Target, a cupin type-2 domain-containing protein from a Cyclobacteriaceae bacterium: MAIRLITDVKSSDLNIKKIFKSDSCETLLFKLKKGEEIPNHVTQKKALLIMHKGKVVFHINTTDIELISGNTYEIPKDEVHNVKARADAIFFIVR

Starting binder, a nanobody (VHH) of 113 residues: DVQLVESGGGLVQPGGSLRLSCAASESISKGDAMAWYRQGPGEQRELVAVIFGDGSPRYADSVKGRFTISRDNAKNMVYLLMSNLRPEDTAVYYCNRLFGDPWGQGTQVTVSS

In silico complex, binder last:
Amino acid sequence: MAIRLITDVKSSDLNIKKIFKSDSCETLLFKLKKGEEIPNHVTQKKALLIMHKGKVVFHINTTDIELISGNTYEIPKDEVHNVKARADAIFFIVR
Amino acid sequence: DVQLVESGGGLVQPGGSLRLSCAASESISKGDAMAWYRQGPGEQRELVAVIFGDGSPRYADSVKGRFTISRDNAKNMVYLLMSNLRPEDTAVYYCNRLFGDPWGQGTQVTVSS
Repeated sequence: MAIRLITDVKSSDLNIKKIFKSDSCETLLFKLKKGEEIPNHVTQKKALLIMHKGKVVFHINTTDIELISGNTYEIPKDEVHNVKARADAIFFIVR
Repeated sequence: DVQLVESGGGLVQPGGSLRLSCAASESISKGDAMAWYRQGPGEQRELVAVIFGDGSPRYADSVKGRFTISRDNAKNMVYLLMSNLRPEDTAVYYCNRLFGDPWGQGTQVTVSS
């Protein structure tokens, strides 16, 4: 079994990588450069966002939520949201 | 449950083009991020392209500049225009919501001389 350093995951225009999958859950890794964003979208399952590094603003409904390293946030299903990086950012989505 | 039907695959020569179509049920909202994935022989399914609700696209490095994702919300359709195809693009292509669970049967793309 290999030890992986998450900062070694290559950054690209498509900044989403599935890093773990089991029968019951999966973990996605997101890497954003400062100023990049994940535009408005919904999720079909409730998900847990885990901030690893940096700073993002999570926008849901009429609310902006700043998330920094160590913060977690539960994303409700079927609610439109976006994520904007205020610094180079790395976060996980568990679902 | 949402149903997704992929079509438009086929056999093409290297350098060729194909346009894949994804028909989605009317229950998919315009806010859903839609995606194309592919799975080559013996490989894990990989994310190829995403189009977000506002029409913004994103691509994997391996296809950037060659593939174009688009959507037609009025028809509940998502498309993948594939240009300058290479043998390594050979795979079954699937569409889904970006984080969706149920998968369709996919459409086979084979790039071979």

The site on the target combines strand residues, including Ile16, Leu28, Ile38 and Arg95, with loops around Leu14 and His41. The binder's CDR1 meets target Val42 and Gln44, its CDR2 spans from target Leu14 to His41, and its CDR3 reaches the strands. Residues are numbered sequentially along each chain, not by an antibody scheme.

All structures and outcomes here are computed predictions, not assay results. Each trial edits the current lead, which at first is the starting design.

## Trial 1: Positions 31, 52, 56 and 97

The edits are Gly31→Tyr, Phe52→Gln, Ser56→Ile and Arg97→Asn. Gly31 shares a backbone hydrogen bond with target Val42, and Phe52 rests against target Ile38, Pro39 and His41. Ser56 touches target Pro39, and Arg97 target Gln44.

The variant is a poorer predicted binder. It cannot be placed reliably, so its contacts are unknown. Losing the ring at 52 may cost nonpolar contact, but no edit is isolated.

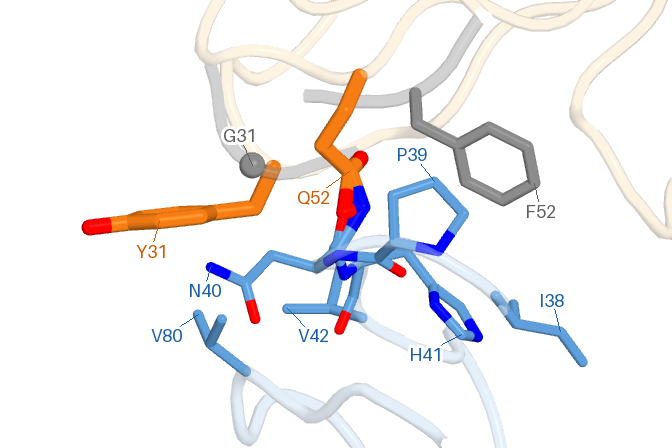
Phe52→Gln and Gly31→Tyr near target Ile38 to Val42, with old side chains gray, new ones orange and target residues blue. Only one of the repeated predictions is pictured each time, with dashes for its possible hydrogen bonds; the text counts only contacts that most of the models share.

## Trial 2: Positions 32, 52 and 58

Asp32→Tyr, Phe52→Asn and Arg58→Tyr come together. Besides the ring at 52, they replace Asp32, which hydrogen-bonds to target Gln44, and Arg58, which touches target Leu14 and hydrogen-bonds to the backbone of target Glu37.

The set is predicted to diminish binding, and no dependable pose emerges. Changing both CDR2 side chains may remove too much support.

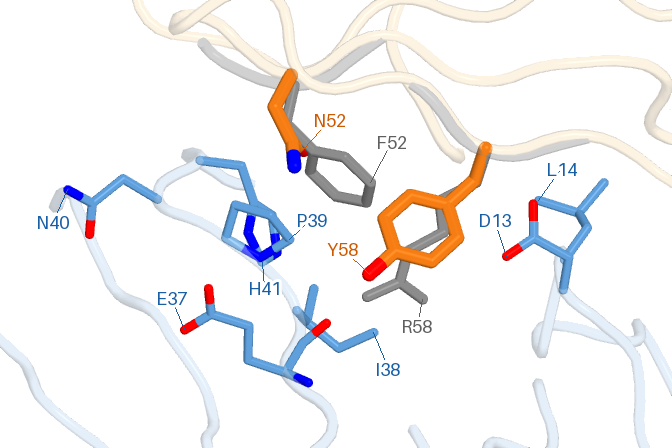
Arg58→Tyr and Phe52→Asn, laid onto the earlier pose, near target Leu14, Glu37 and Ile38.

## Trial 3: Positions 52, 54, 100 and 101

Here Phe52→His joins Asp54→Ser, Gly100→Phe and Asp101→Ser. Only Phe52 is well engaged: Asp54 grazes target Pro39, Gly100 grazes target Arg95, and Asp101 has no steady partner.

Predicted binding diminishes, with the binder's placement uncertain. Histidine's smaller, more polar ring may suit target Ile38 and Pro39 less well, though the other edits could equally be responsible.

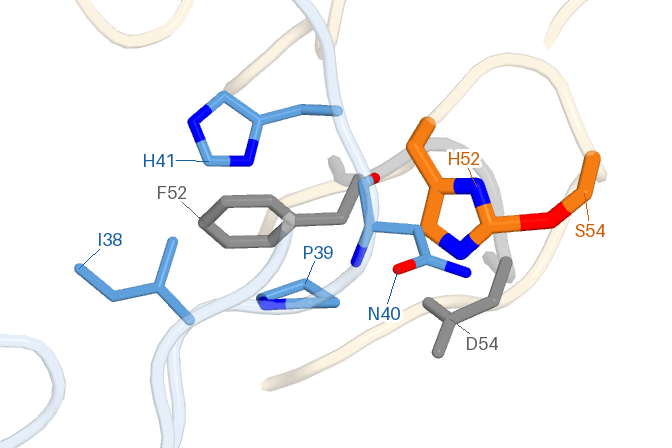
Phe52→His and Asp54→Ser beside target Ile38 to His41.

## Trial 4: Positions 52, 58, 97 and 98

This trial combines Phe52→Glu, Arg58→Tyr, Arg97→Lys and Leu98→Asp. The old residues touch target Ile38, Leu14, Gln44 and Ile16, respectively, among other contacts.

The result is a poorer predicted binder with no settled pose. Carboxylates at 52 and 98 would face nonpolar target side chains, where shedding their water is probably costly.

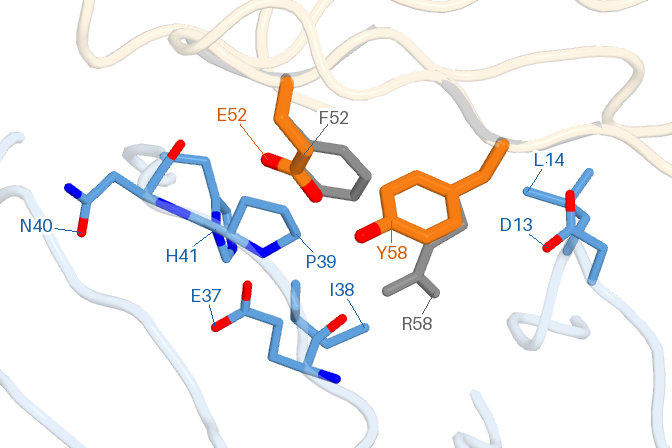
Arg58→Tyr and Phe52→Glu, laid onto the earlier pose, near target Leu14, Ile38 and Pro39.

## Trial 5: Position 99

Phe99→Tyr adds a hydroxyl to a CDR3 ring that lies against target Leu28, Phe30 and Arg95, with a backbone hydrogen bond to that arginine.

Predicted binding is about the same, and the edit is not kept. Tyrosine retains those contacts, reaches target Thr43 and hydrogen-bonds to target His41, while binder Arg58 loses touch with target Leu14. The gains and loss may offset each other.

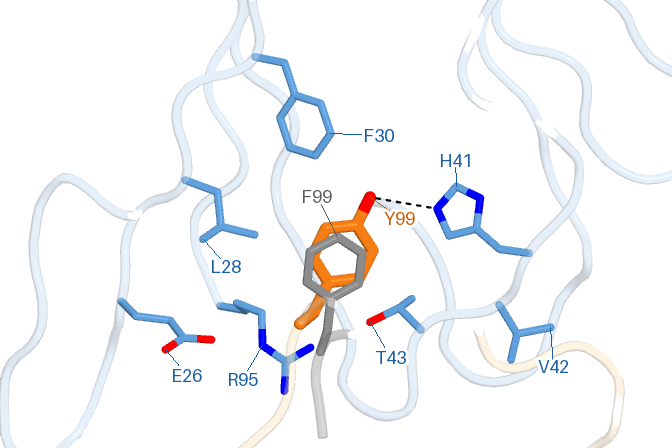
Phe99→Tyr among target Leu28, Phe30, His41, Thr43 and Arg95.

## Trial 6: Positions 31, 33 and 53

Gly31→Asn, Ala33→Pro and Gly53→Ser enlarge small residues. The glycines make backbone hydrogen bonds with target Val42 and Asn40, respectively, and Ala33 only brushes target His41.

The variant is a comparable predicted binder, so the current lead stays. Asn31 keeps its backbone bond and adds target His41 and Val80, Pro33 meets target His41, and Ser53 bonds to the backbone of target Asn40. Binder Asp54 gains target Pro39, but binder Leu47, Phe52 and Phe99 lose target Ile16, His41 and Phe30, respectively. Contact seems merely redistributed.

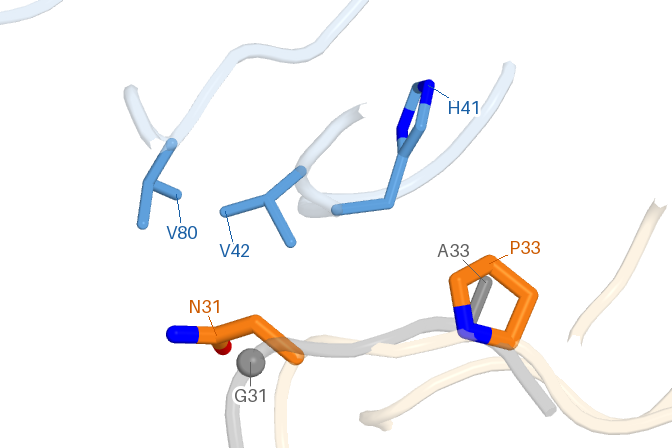
Gly31→Asn and Ala33→Pro beside target His41, Val42 and Val80.

## Trial 7: Positions 31, 32 and 53

Gly31→Phe, Asp32→Tyr and Gly53→Ser replace residues that hydrogen-bond to target Val42, Gln44 and Asn40, in that order.

Together they are predicted to diminish binding. Without a trustworthy pose, the contacts cannot say why or single out an edit.

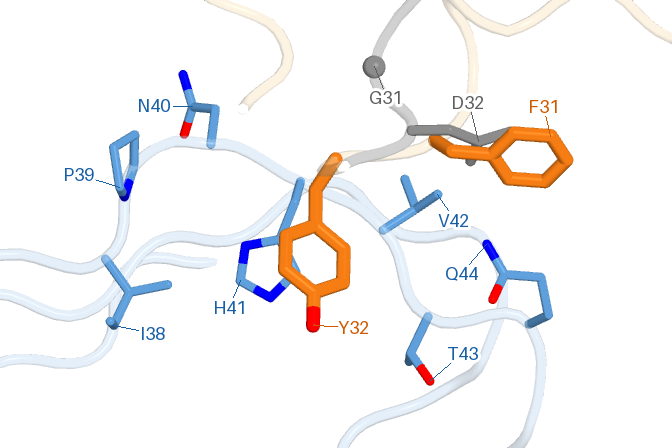
Asp32→Tyr and Gly31→Phe, laid onto the earlier pose, along target Ile38 to Gln44.

## Trial 8: Positions 31, 33, 53 and 100

The edits are Gly31→Arg, Ala33→Trp, Gly53→Leu and Gly100→Thr. Gly31 and Gly53 bond to the target loop's backbone, while Ala33 and Gly100 lightly touch target His41 and Arg95.

This is a poorer predicted binder, and its position is unresolved. So much added bulk may keep the two backbones from approaching.

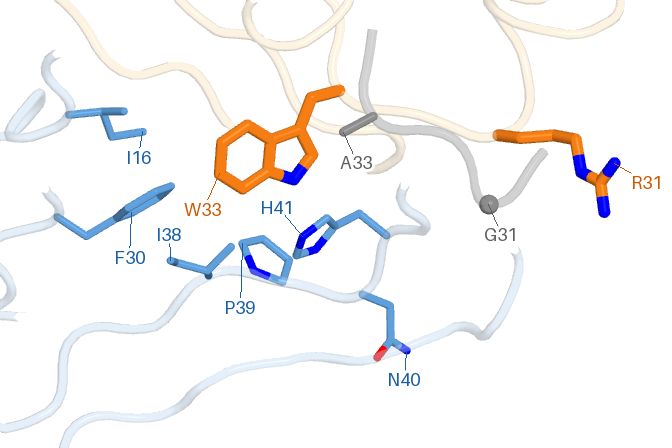
Ala33→Trp and Gly31→Arg near target Ile16, Phe30 and Ile38 to His41.

## Trial 9: Positions 52, 58 and 100

Phe52→Asn, Arg58→Ser and Gly100→Asn replace the ring on target Ile38, the arginine on target Leu14 and the glycine near target Arg95.

Predicted binding holds roughly level, and the current lead remains. The binder adopts a different pose, with Asn52 and Ser58 hydrogen-bonding to the backbones of target Val42 and Asn40, and Asn100 to target Lys18. A ring at 52 thus appears dispensable in another arrangement.

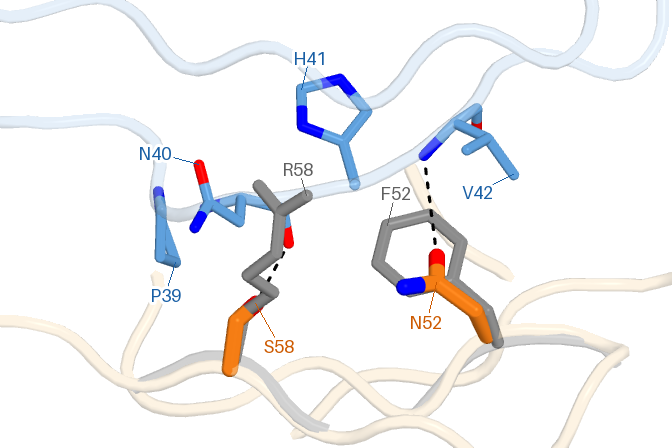
Arg58→Ser and Phe52→Asn near target Pro39 to Val42, with the old binder laid onto the new pose.

## Trial 10: Position 101

Asp101→Trp changes a CDR3 residue that has no lasting contact with the target.

This edit alone is predicted to diminish binding, and it leaves the pose in doubt. Target Lys21, Lys45 and Arg95 lie in the vicinity, so an acid may suit this positive region better than a large neutral ring.

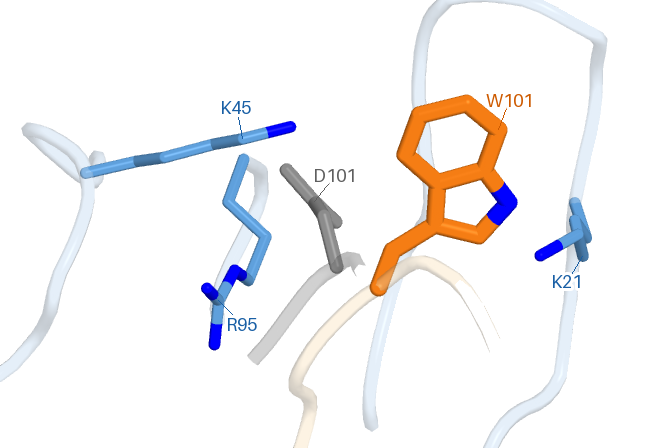
Asp101→Trp with target Lys21, Lys45 and Arg95.

## Trial 11: Positions 29, 32 and 99

Ser29→Pro and Asp32→Asn accompany Phe99→Tyr. Ser29 skims target Val42, Asp32 bonds to target Gln44, and Phe99 sits by target Leu28.

The variant is a poorer predicted binder, with no clear placement. Since Tyr99 alone changes little, suspicion falls on the CDR1 edits, perhaps on proline restricting the loop.

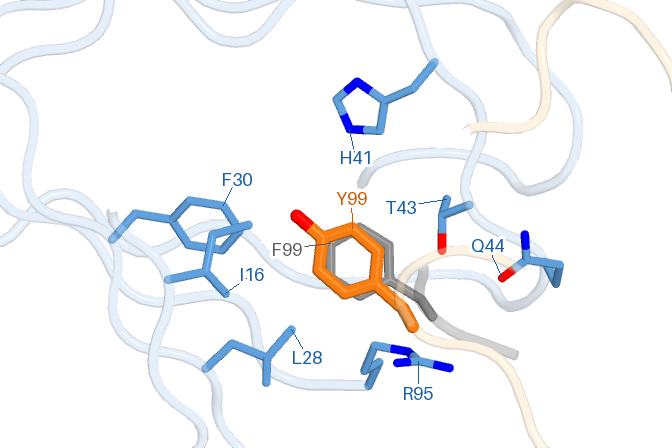
Phe99→Tyr near target Ile16, Leu28, Phe30 and Arg95.

## Trial 12: Position 99

Phe99→Gly removes the side chain that contacts target Leu28, Phe30 and Arg95.

Predicted binding diminishes, and no reliable complex is modelled. With tyrosine tolerated on its own, the likely requirement is a large side chain covering this strand surface. Glycine may also loosen CDR3.

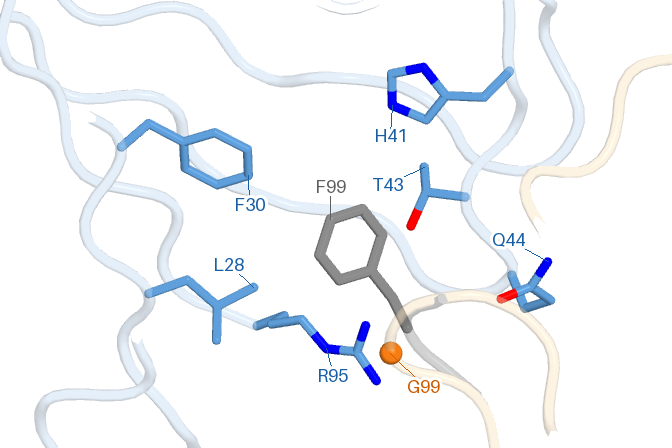
Phe99→Gly, laid onto the earlier pose, near target Leu28, Phe30 and Arg95.

## Trial 13: Position 32

Asp32→Tyr, now on its own, replaces the CDR1 acid that hydrogen-bonds to target Gln44.

The edit is predicted to boost binding, and the variant becomes the current lead. Tyr32 lies against target Val42 and Gln44. Elsewhere, binder Asp54 gains target Asn40 and binder Leu47 loses target Ile16. Broad ring contact probably offers more than the old hydrogen bond. The same edit appears in trials 2 and 7, so companions can mask a useful change.

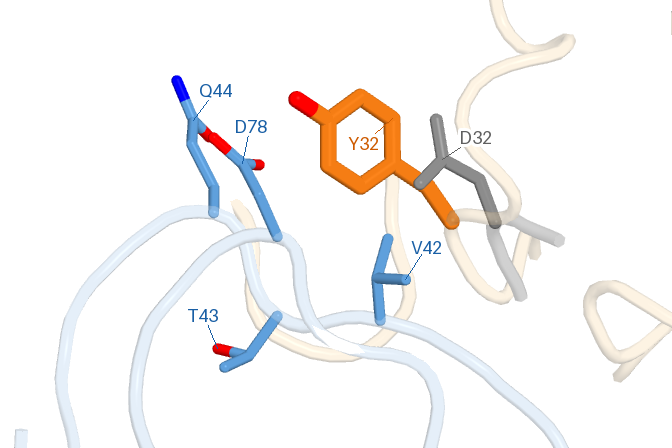
Asp32→Tyr beside target Val42, Thr43, Gln44 and Asp78.

## Trial 14: Positions 31, 50, 52 and 59

The edits are Gly31→Tyr, Val50→Phe, Phe52→Trp and Tyr59→His. Gly31 bonds to target Val42, Val50 touches target Leu14, and Phe52 covers target Ile38, Pro39 and His41. Tyr59 only grazes target Asp13 and Leu14 in the current lead.

This is a better predicted binder, and all four edits carry forward. Tyr31 keeps the backbone bond while spreading over target Asn40, His41, Val42 and Val80. Phe50 and Trp52 retain the old contacts and both reach target Ile16, and His59 makes a backbone hydrogen bond to target Asp13.

Nearby, binder Arg58 gains target Asp13 and a salt bridge with target Glu36. Binder Asp54 shifts from target Asn40 to Pro39, while binder Gly53 and Ser56 let go of that loop. Larger rings plausibly fill the interface better, though the credit cannot be divided.

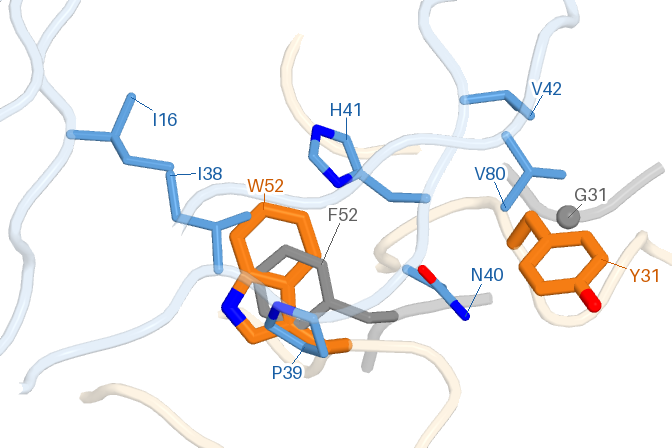
Phe52→Trp and Gly31→Tyr against target Ile16, Ile38 to Val42, and Val80.

## Trial 15: Position 56

Ser56→Thr adds a methyl group to a CDR2 residue that now lacks a steady target partner.

Predicted binding is essentially unchanged, and the edit is set aside. Threonine finds no partner either, which probably explains the indifference.

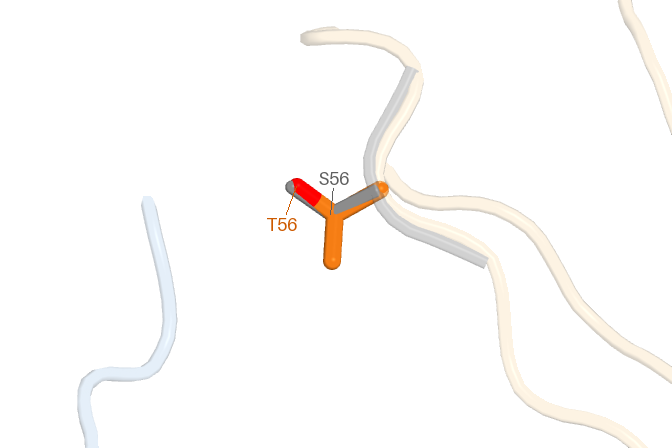
Ser56→Thr, with no target residue close enough to draw.

## Trial 16: Position 50

Phe50→Met exchanges the ring on target Leu14 and Ile16 for a flexible nonpolar chain.

The change is predicted to diminish binding. Methionine reaches both residues, but binder Ala60 loses contact with target Leu14. Hydrophobicity alone seems insufficient, and a rigid ring may hold the surrounding fit better.

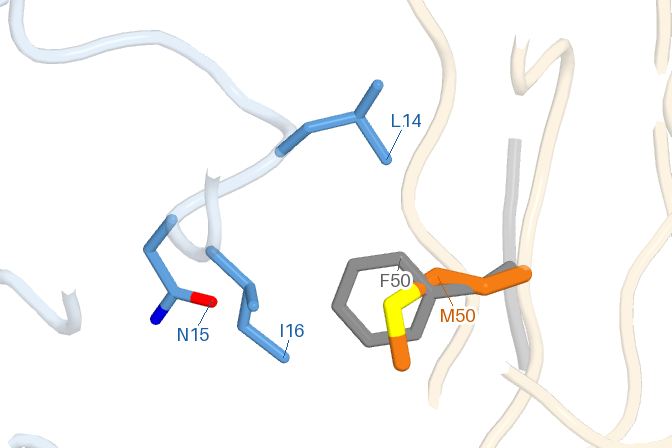
Phe50→Met beside target Leu14, Asn15 and Ile16.

## Trial 17: Positions 30, 56 and 101

Lys30→Ile, Ser56→Thr and Asp101→Glu all replace residues without a persistent target contact.

The combination is predicted to boost binding and becomes the current lead. Glu101 forms a salt bridge with target Lys21, Ile30 just brushes target Asn40, and Thr56 stays free. Binder Arg97 also gains a hydrogen bond to target Gln44. Glutamate's extra methylene probably brings its charge within reach, consistent with the preference for an acid suggested by trial 10. Thr56 alone is neutral, but Ile30 may contribute.

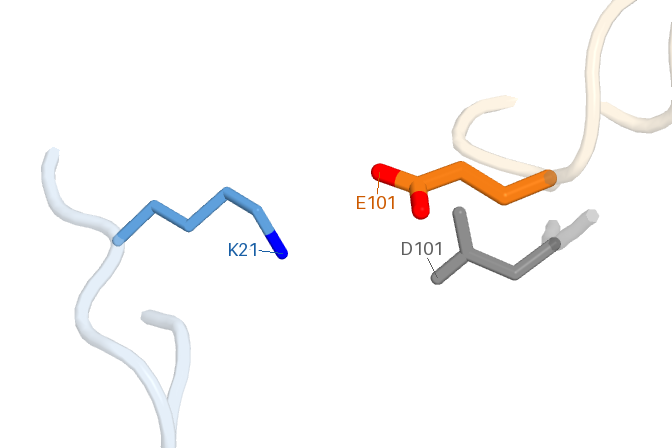
Asp101→Glu with target Lys21.

## Trial 18: Positions 31, 32 and 58

Tyr31→Phe and Tyr32→Phe remove hydroxyls from the rings around target Val42. Arg58→Leu replaces a residue that touches target Asp13 and Leu14 and now forms salt bridges with target Asp13 and Glu36.

The variant is a far poorer predicted binder. Both phenylalanines keep the tyrosines' contacts, whereas Leu58 retains only target Leu14. Binder His59 and Arg97 lose their hydrogen bonds to the target, and binder Phe99 loses target Lys17. The missing salt bridges are the likeliest cause, although a role for the hydroxyls is not excluded.

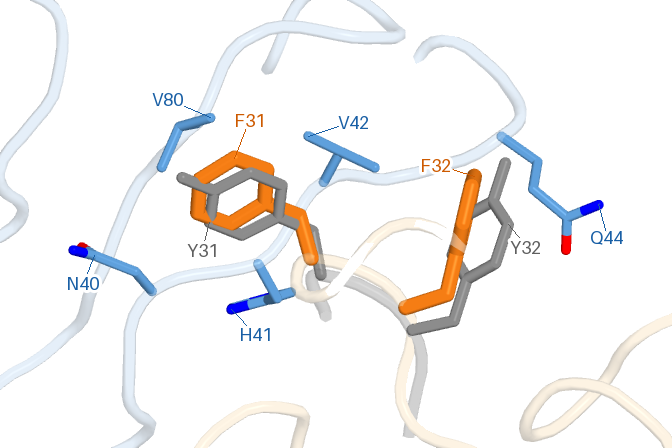
Tyr31→Phe and Tyr32→Phe near target Asn40, His41, Val42, Gln44 and Val80.

## Trial 19: Positions 32, 50 and 59

Tyr32→Glu comes with two reversions, Phe50→Val and His59→Tyr. Tyr32 contacts target Val42 and Gln44, Phe50 contacts target Leu14 and Ile16, and His59 has its backbone bond to target Asp13.

The edits are predicted to diminish binding greatly. Glu32 touches target Val42 and hydrogen-bonds to target Gln44, and Tyr59 keeps the backbone bond, but Val50 falls short of target Ile16. Binder Arg58 loses its bridge to target Glu36, Ala60 its contact with target Leu14, and Arg97 its bond to target Gln44, though Phe99 gains a backbone bond to target Arg95. Losing the rings at 32 and 50 is a likely cause, in line with trials 13 and 16.

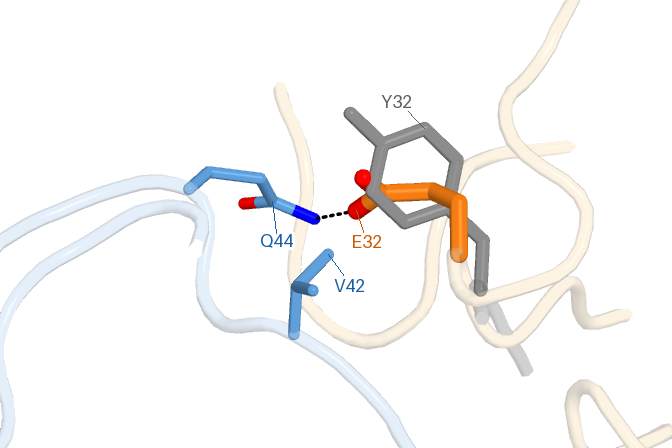
Tyr32→Glu beside target Val42 and Gln44.

## What the target wants

The best design overall comes from trial 17 and is a far better predicted binder than the start. It carries Lys30→Ile, Gly31→Tyr, Asp32→Tyr, Val50→Phe, Phe52→Trp, Ser56→Thr, Tyr59→His and Asp101→Glu.

Its sequence is: DVQLVESGGGLVQPGGSLRLSCAASESISIYYAMAWYRQGPGEQRELVAFIWGDGTPRHADSVKGRFTISRDNAKNMVYLLMSNLRPEDTAVYYCNRLFGEPWGQGTQVTVSS

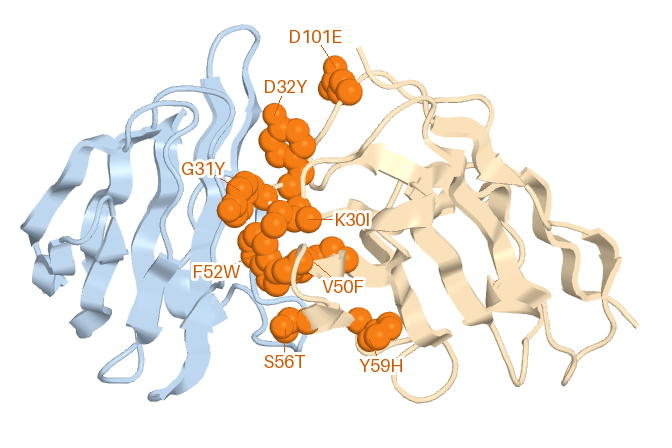
The final complex, with the target pale blue, the binder pale orange and side chains that differ from the start as orange spheres.

The predictions favor a binder with an aromatic center. Tyr31 and Tyr32 cover the target loop around Val42, Phe50 and Trp52 cover target Leu14, Ile16 and Ile38, and Phe99 ends up against target Ile16 to Lys18 and Leu28. Single edits support the rings at 32, 50 and 99, whereas the evidence for 31 and 52 comes from combinations.

Around that center, the predictions favor complementary charges: binder Arg58 facing target Asp13 and Glu36, framework Lys64 facing target Asp13, and binder Glu101 facing target Lys21. Binder Arg97 adds a hydrogen bond to target Gln44, and position 56 accepts serine or threonine.

They argue against glycine at binder position 99, methionine or valine at 50, an acid at 32 and tryptophan at 101. Less certainly, because those edits come in groups, they discourage polar replacements at 52 and loss of the positive charge at 58 in this pose.